Designing a minibinder for an AraC-like DNA-binding protein

The target is an AraC-like DNA-binding protein from Advenella incenata, possibly a single domain of it.

Target sequence: MFRSGSEADADSTGFTNGVNPSDHCLAGRVPNKQRQARHKLYTDITLWLYLNFGEASLTGTKVAQQFHISVRTLHKLFHEFNDSATFASFLNDIRMRNARNMLRDSLLGHLSVGDIGWLCGFSDSAHFGKVFKKYHSITPGQMRNRAHGDDEPEASC

Starting binder sequence: QKLTEKLKERLKKLKKEAKKIFKKIDEIFEKLFEIDDDEDEEKIEKLEKELEVLLEKMFDLKAQYNIAIKILAKEAEKQQ

The two are predicted to dock like this:
């Protein structure tokens, strides 16, 4: 069974409490287990984000509070395990990829562009459209039309 | 009504697949925690790459699950 990581600001204080007089027991002896504990915490956070990205007011502070860590620790976890992304860009990436998938999903064809924005954590459909176009280079409506409407013009004759 | 039934069927399939993948993720973390003092960095790297593949699949399943649950909750509110 895996557990959440250590208390907030673990990096600034280390994980040592009542360490033996010998520094050799900590300085290099258990780097894998400490790293794997941080890896598990990062994994739990990202899995939670994929389950909760639809919440409009989801901030780094709120996520840090959920996992009983500091915002600084949250940012350090992303730096360690996904250095190409910040927390904010990672969340935006989740939202934009899933908005695309929803626009392309024929089961969800009755949902408006605004409904899909709301499902992805946007309270303002105009803002959703701007962010979507910036990320995907086309509007949500254009994405939907390509998935459903373009099939007729592409007839193989 | 038809949307509700199709989403419930989708949720059932998502739960089944997610259970299978979650078990594999747990097994990988157990193996990672059992490796002592990093005597085999290649083994650790291999396990972590396998974990990334499984996590990508699980991410997709959790996102689809979240979306379906939000839609079903909204539909239930409309039925009074």
């Amino acid at each position: 069974m895996f557990r959440s990581g250590s208390e907030a600001d673990a990096d600034s204080t280390g994980f040592t409490n009542g360490v033996n007089p010998s520094d050799h027991c900590l300085a290099g002896r258990v780097p894998n287990k400490q790293r794997q504990a941080r890896h598990k915490l990062y994994t739990d956070i990202t899995l939670w984000l994929y389950l909760n990205f639809g919440e409009a007011s989801l901030t780094g502070t709120k996520v840090a509070q959920q996992f009983h860590i500091s915002v600084r620790t949250l940012h350090k976890l992303f730096h360690e395990f996904n250095d190409s992304a910040t927390f904010a860009s990672f969340l935006n990436d989740i939202r934009m990829r899933n908005a695309r998938n929803m626009l392309r999903d024929s089961l969800l064809g009755h949902l408006s562009v605004g409904d899909i924005g709301w499902l992805c954590g946007f309270s303002d459909s105009a803002h959703f459209g701007k962010v979507f176009k910036k990320y995907h280079s086309i509007t949500p409506g254009q994405m939907r039309n390509r998935a459903h409407g373009d099939d007729e013009p592409e007839a193989s004759c | 009504q038809k949307l509700t039934e199709k989403l419930k069927e989708r949720l059932k399939k998502l739960k089944k697949e997610a259970k299978k993948i979650f078990k594999k993720i747990d097994e990988i973390f157990e193996k990672l925690f059992e490796i002592d003092d990093d005597e085999d960095e290649e083994k650790i790297e291999k396990l972590e790459k396998e974990l990334e593949v499984l996590l990508e699949k699980m991410f997709d399943l959790k996102a689809q699950y979240n979306i379906a649950i939000k839609i079903l909750a909204k539909e239930a509110e409309k039925q009074q």

Every structure and binding change described here is a computer model's prediction, not an experimental observation.

1. What happens when the binder's second helix receives N66→H? The mutant is expected to be a much stronger binder than the starting design. The asparagine rests against target L51 alone. The histidine lies along the target's L51, N52, F53 and G54, where a helix gives way to a loop, and it forms hydrogen bonds to the backbone of L51 and G54. Backbone groups at the end of a helix often have hydrogen-bonding capacity to spare, and a flat ring with polar nitrogens probably suits this spot because it can both engage them and cover the surface nearby. This mutant becomes the baseline, the design on which further replacements are made and against which they are judged.

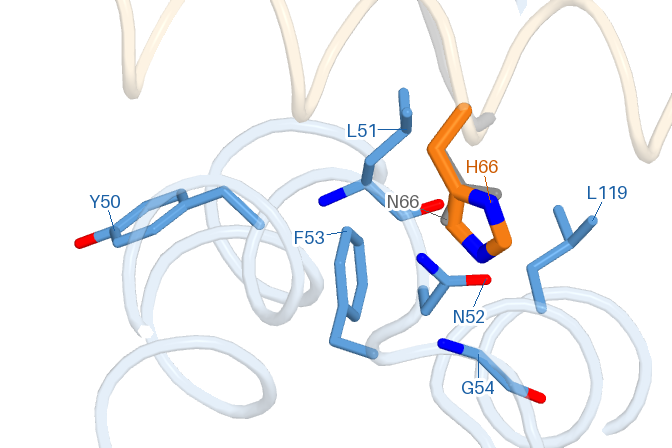
N66→H beside target L51, N52, F53 and G54, with the old side chain in gray, the new one in orange and target residues in blue. Dashes in these pictures mark polar contacts in a single prediction; the discussion ignores those that don't recur across predictions.

2. How does F59→Y/A63→G, also in the second helix, compare? The pair is predicted to strengthen binding. Tyrosine keeps the phenylalanine's contacts with target T46, L47 and Y50, and its hydroxyl adds a hydrogen bond to T46. Glycine, like the alanine before it, only grazes target Y50, F53 and N98. Elsewhere, binder E56 gains a salt bridge with target R97 and binder I67 reaches target L119, while binder D37 loses touch with target V30. The new hydrogen bond may help, and so may the room left by removing a methyl group, but the replacements come together and neither can take the credit. Both enter the baseline.

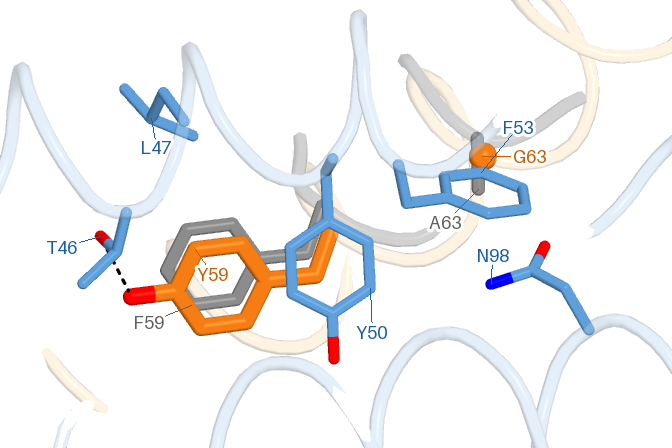
F59→Y/A63→G with target T46, L47, Y50, F53 and N98.

3. What does L32→Y do near the end of the binder's first helix? It is predicted to be harmful. The leucine sits against target Q36 and makes a backbone hydrogen bond to target N32. The tyrosine forms hydrogen bonds to target R35 and H39, shifts its backbone bond to Q36, and lies against Q36 and H39. Its neighbours, however, lose contacts: binder F29 leaves target H39, binder I35 loses its backbone bond to target N32, and binder D37 leaves target P31. The larger ring seems to make its new bonds at the expense of the surrounding fit. The baseline keeps L32.

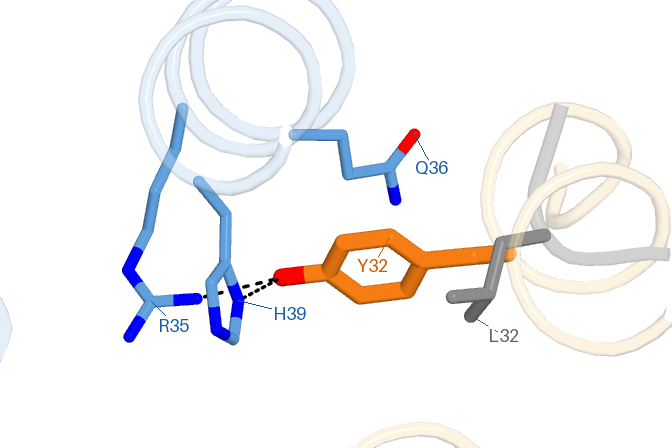
L32→Y with target R35, Q36 and H39.

4. And E52→A/K70→R, both in the second helix? The mutant is about level with the baseline by the score. Binder position 52 has no lasting contact with the target as either glutamate or alanine. The lysine at 70 forms hydrogen bonds to the backbone of target G54 and W118 and lies against W118 and L119. Arginine keeps these, adds a bond to the backbone of L119 and presses against G54, which binder H66 no longer leans on. This looks more like a redistribution of contacts than a gain, and neither replacement is kept.

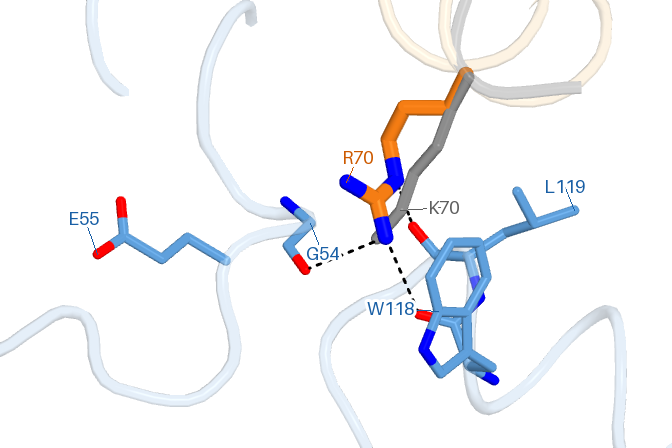
K70→R with target G54, E55, W118 and L119.

5. What follows from D36→Y, in the loop between the binder's helices? Predicted binding hardly changes. The aspartate's salt bridge with target K33 gives way to a tyrosine resting against the same lysine. Next door, binder D37 loses its contact with target P31 and its hydrogen bond to the backbone of target N32. An aromatic ring can lie along a lysine's hydrocarbon stem, which may compensate, or these loop contacts may simply be worth little. D36 stays.

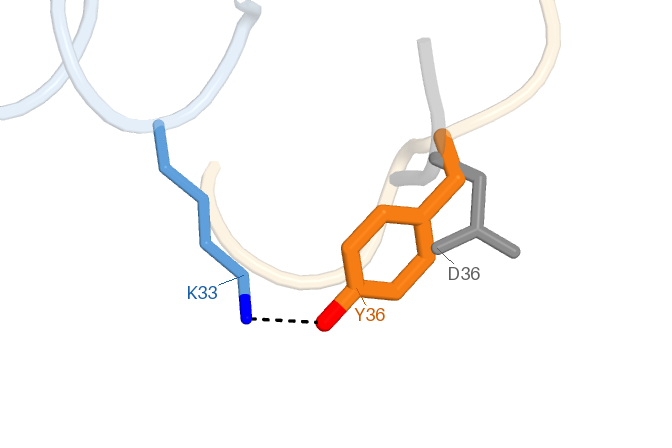
D36→Y with target K33.

6. How does the second helix take D60→Y? The replacement is predicted to be harmless, though no help. Aspartate and tyrosine alike only brush target N101, and binder I67 trades its contact with target L119 for one with N98. Position 60 appears to lie at the margin of the interface, where a large ring finds little to cover. The baseline is unchanged.

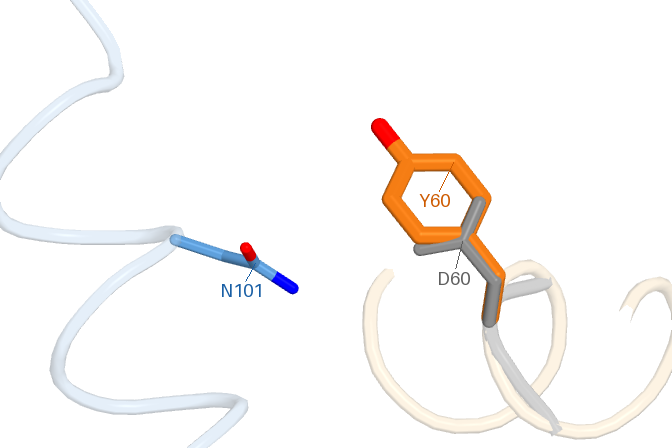
D60→Y with target N101.

7. What is the effect of D37→L in the binder's loop? The mutant is expected to bind about as well as the baseline. The aspartate touches target P31 and N32 and forms a hydrogen bond to the N32 backbone. Leucine has no polar side-chain atoms for such a bond and settles against target V30 instead. A polar contact is exchanged for a nonpolar one, apparently at even value, and the replacement is not carried forward.

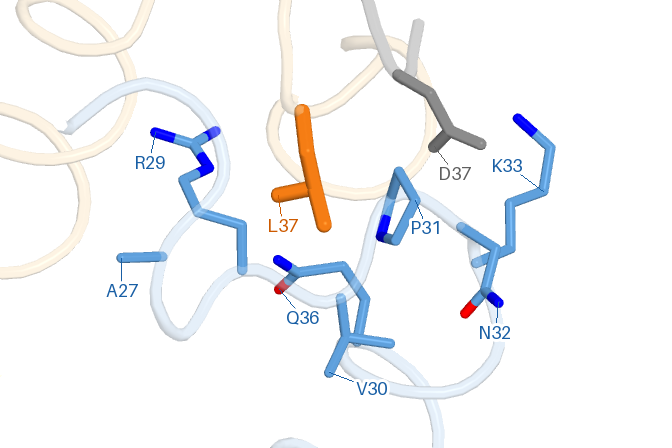
D37→L with target R29, V30, P31, N32 and K33.

8. What comes of E56→D in the second helix? It neither strengthens nor weakens predicted binding appreciably. Glutamate forms a salt bridge with target R97, whereas aspartate, with the same charge but one carbon less reach, makes no lasting target contact. The bridge therefore seems to contribute little, as is common for charge pairs that must compete with water. It also becomes a less likely explanation for the gain in mutant 2, where it first appeared. E56 remains.

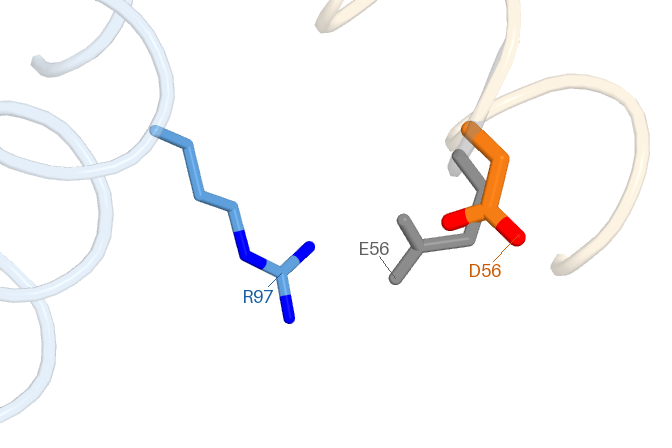
E56→D with target R97.

9. How does G63→D, further along that helix, fare? It is predicted to weaken binding greatly. Glycine only skims target Y50, F53 and N98. Aspartate presses against all of them, with a hydrogen bond to N98 and a backbone-to-backbone bond with Y50. Meanwhile binder L7 loses target L107, and the bridge from binder E56 to target R97 breaks, although mutant 8 suggests that this bridge alone matters little. More likely the aspartate crowds a close approach between the proteins and puts a charge beside aromatic rings, where it is poorly solvated. Extra contacts need not mean a better fit. The baseline keeps G63.

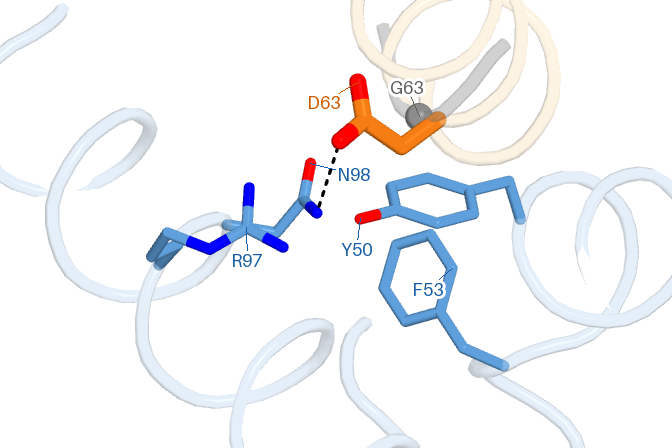
G63→D with target Y50, F53, R97 and N98.

10. What about I35→H/I44→F, in the loop and early in the second helix? The mutant is far inferior by the score. Binder I35 makes a backbone hydrogen bond to target N32, while the histidine has no lasting target contact. Binder I44 only brushes target N32 and Q36, and the phenylalanine only brushes R35. Binder D37 also loses its hold on target P31 and N32, and binder E48 comes away from target H39. The isoleucines may help shape the turn between the binder's helices, so that replacing them unsettles this whole end of the interface. The blame cannot be divided between the replacements, and both are dropped.

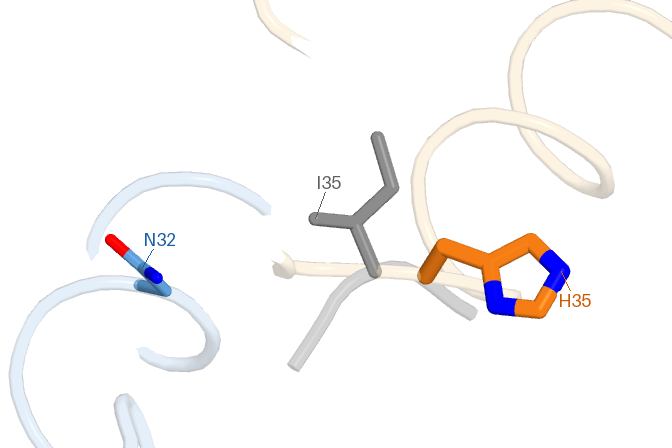
I35→H with target N32.

11. What does K62→L bring to the middle of the second helix? The mutant is expected to be a stronger binder. Both lysine and leucine lie against target L47, Y50 and L51, so the list of partners does not explain the gain, but their chemistry may. The patch is hydrophobic, and lysine can cover it only with a flexible stem that ends in a charge. Leucine offers a compact nonpolar surface with no charge to keep hydrated, and it sits well in helices. L62 joins the baseline.

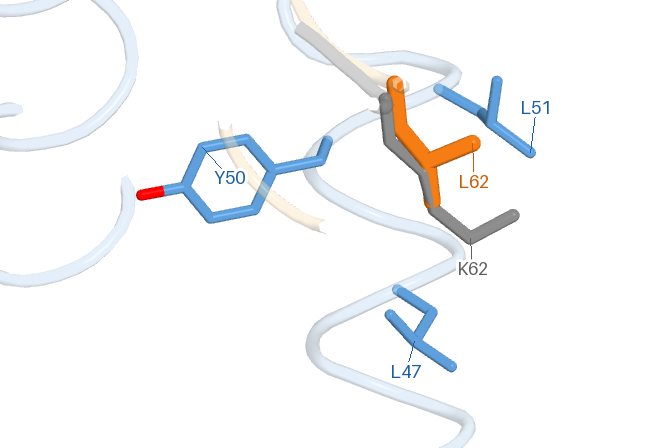
K62→L with target L47, Y50 and L51.

12. How does K70→R behave on its own, in this new baseline? Predicted binding stays about the same. As before, arginine keeps the lysine's hydrogen bonds to the backbone of target G54 and W118, adds one to that of L119, and leans on G54. Binder H66 again stops resting against G54, and binder K74 slips off target W118. Either long, positive side chain seems able to serve these backbone carbonyls, with arginine's extra contacts perhaps offset by what its neighbours give up. K70 stays.

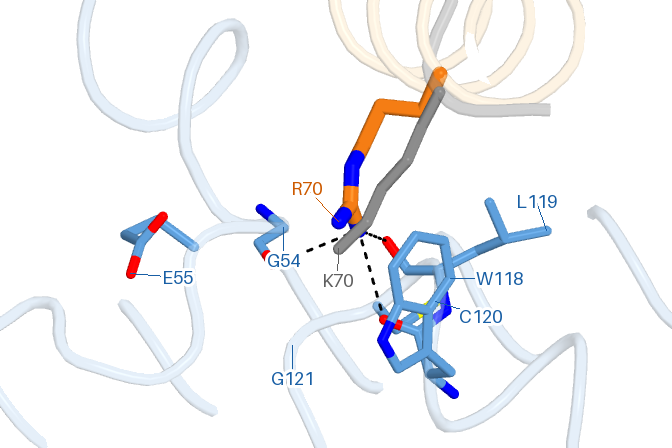
K70→R with target G54, E55, W118 and L119.

13. What happens when the first helix changes too, in F33→D/K70→R? The combination is predicted to be harmless, without any gain. Binder F33 lies across target Q36, A37 and K40. The aspartate abandons these for a salt bridge and a backbone hydrogen bond with target K33, while R70 behaves as it does alone. Contacts from binder R10 to target L107, binder L55 to target L47 and binder H66 to target G54 are lost. Since K70→R is neutral by itself, the ring at 33 seems dispensable, perhaps because the new charge pair makes up for it. Neither replacement is adopted.

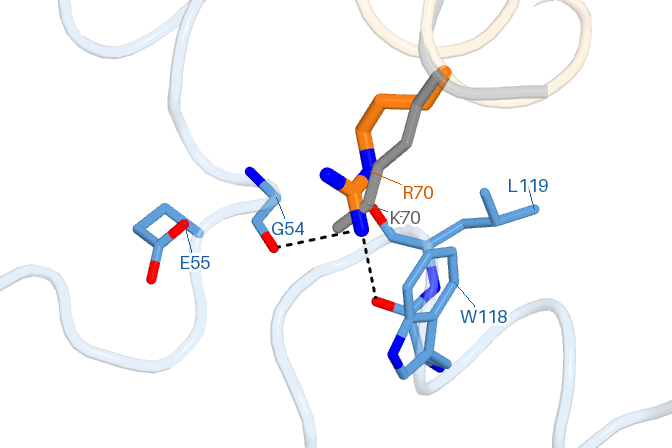
K70→R with target G54, E55, W118 and L119.

14. What does L3→I do at the start of the first helix? The mutant ties with the baseline, or nearly so, by the score. Isoleucine touches target L107 and H110 just as leucine does, and binder F22 picks up a contact with target L47. This target loop appears to accept either shape of branched hydrophobic side chain. L3 is retained.

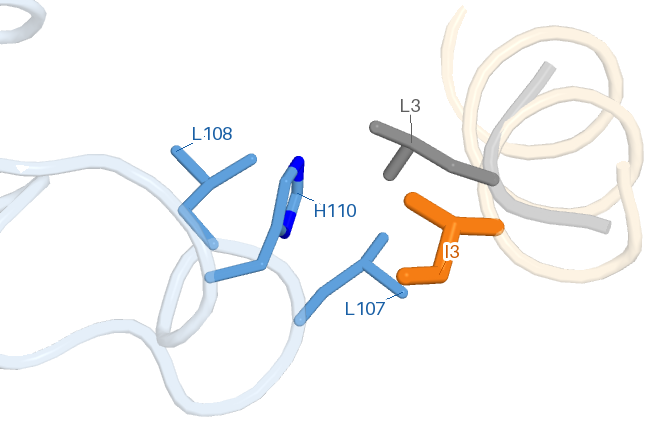
L3→I with target L107, L108 and H110.

15. And F33→D/K74→R, with one replacement in each helix? No real change in binding is predicted. The aspartate again gives up the phenylalanine's contacts with target Q36, A37 and K40, but this time it only grazes target K33. Arginine at 74 preserves the lysine's salt bridge with target D115 and its contact with W118. Binder E48 loses its hydrogen bond to target Q36. With no salt bridge at 33 to compensate here, the simpler reading is that F33 contributes little despite its bulk. The baseline stands.

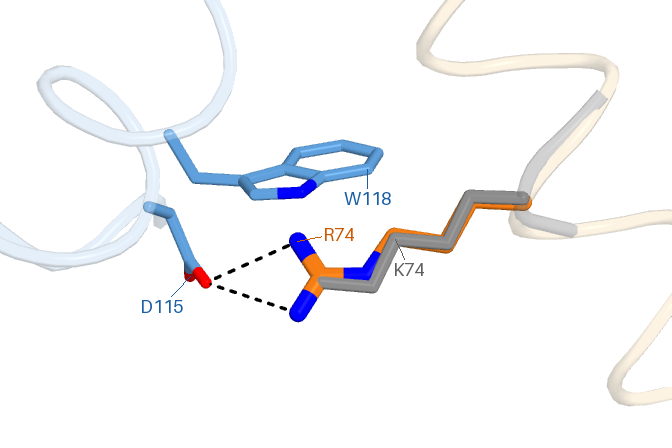
K74→R with target D115 and W118.

16. How does E48→Y, in the second helix, compare? It is expected to be neither a stronger nor a weaker binder to any clear degree. Glutamate forms a salt bridge with target R35 and a hydrogen bond to Q36, and lies against H39. Tyrosine gives up the bridge, keeps the hydrogen bond and covers both Q36 and H39, while binder D37 gains a contact with target N32. The ring's added surface may balance the lost charge pair. E48 is kept.

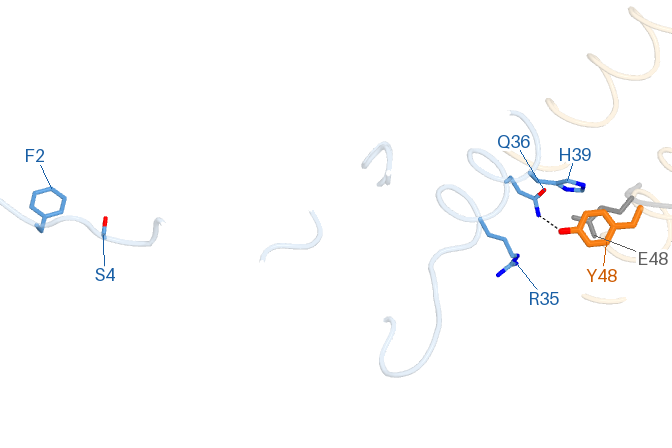
E48→Y with target R35, Q36 and H39.

The best design overall is mutant 11, which carries F59→Y/K62→L/A63→G/N66→H. It is expected to be a much stronger binder than the starting design, and its interface is modelled with confidence.

Final binder sequence: QKLTEKLKERLKKLKKEAKKIFKKIDEIFEKLFEIDDDEDEEKIEKLEKELEVLLEKMYDLLGQYHIAIKILAKEAEKQQ

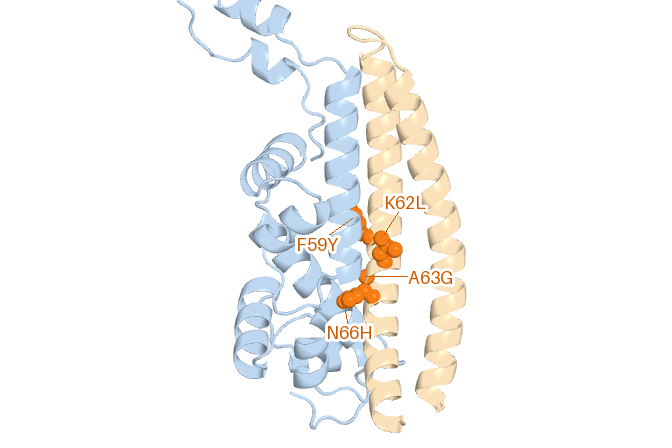
The whole final complex, with the target in pale blue, the binder in pale orange and the side chains that differ from the start as orange spheres.

What does this target want from a binder? The predictions favor a close fit between the binder's second helix and the target stretch from T46 to G54, where all the gains arise. They favor histidine at binder position 66, bonded to the backbone of target L51 and G54, and a nonpolar leucine at 62 over target L47, Y50 and L51. They also favor tyrosine at 59, bonded to target T46, together with glycine at 63, although these were introduced only as a pair.

Around this core, lysine or arginine serves at binder position 70, facing target backbone carbonyls, and at 74, facing target D115. Leucine or isoleucine serves at 3, against target L107. Binder F29, L55, M58, I67 and I71 supply further hydrophobic contacts in the model, but their importance is untested. Binder positions 33, 36, 37, 48, 52, 56 and 60 accept the replacements tried without predicted benefit or harm.

The predictions argue against aspartate at binder position 63, and by inference against other bulky or charged side chains there. They also disfavor tyrosine at 32 and the paired replacement of I35 and I44 by histidine and phenylalanine, both of which break the backbone hydrogen bond from binder position 35 to target N32. In these models, matching a side chain's size and polarity to its site counts for more than adding contacts.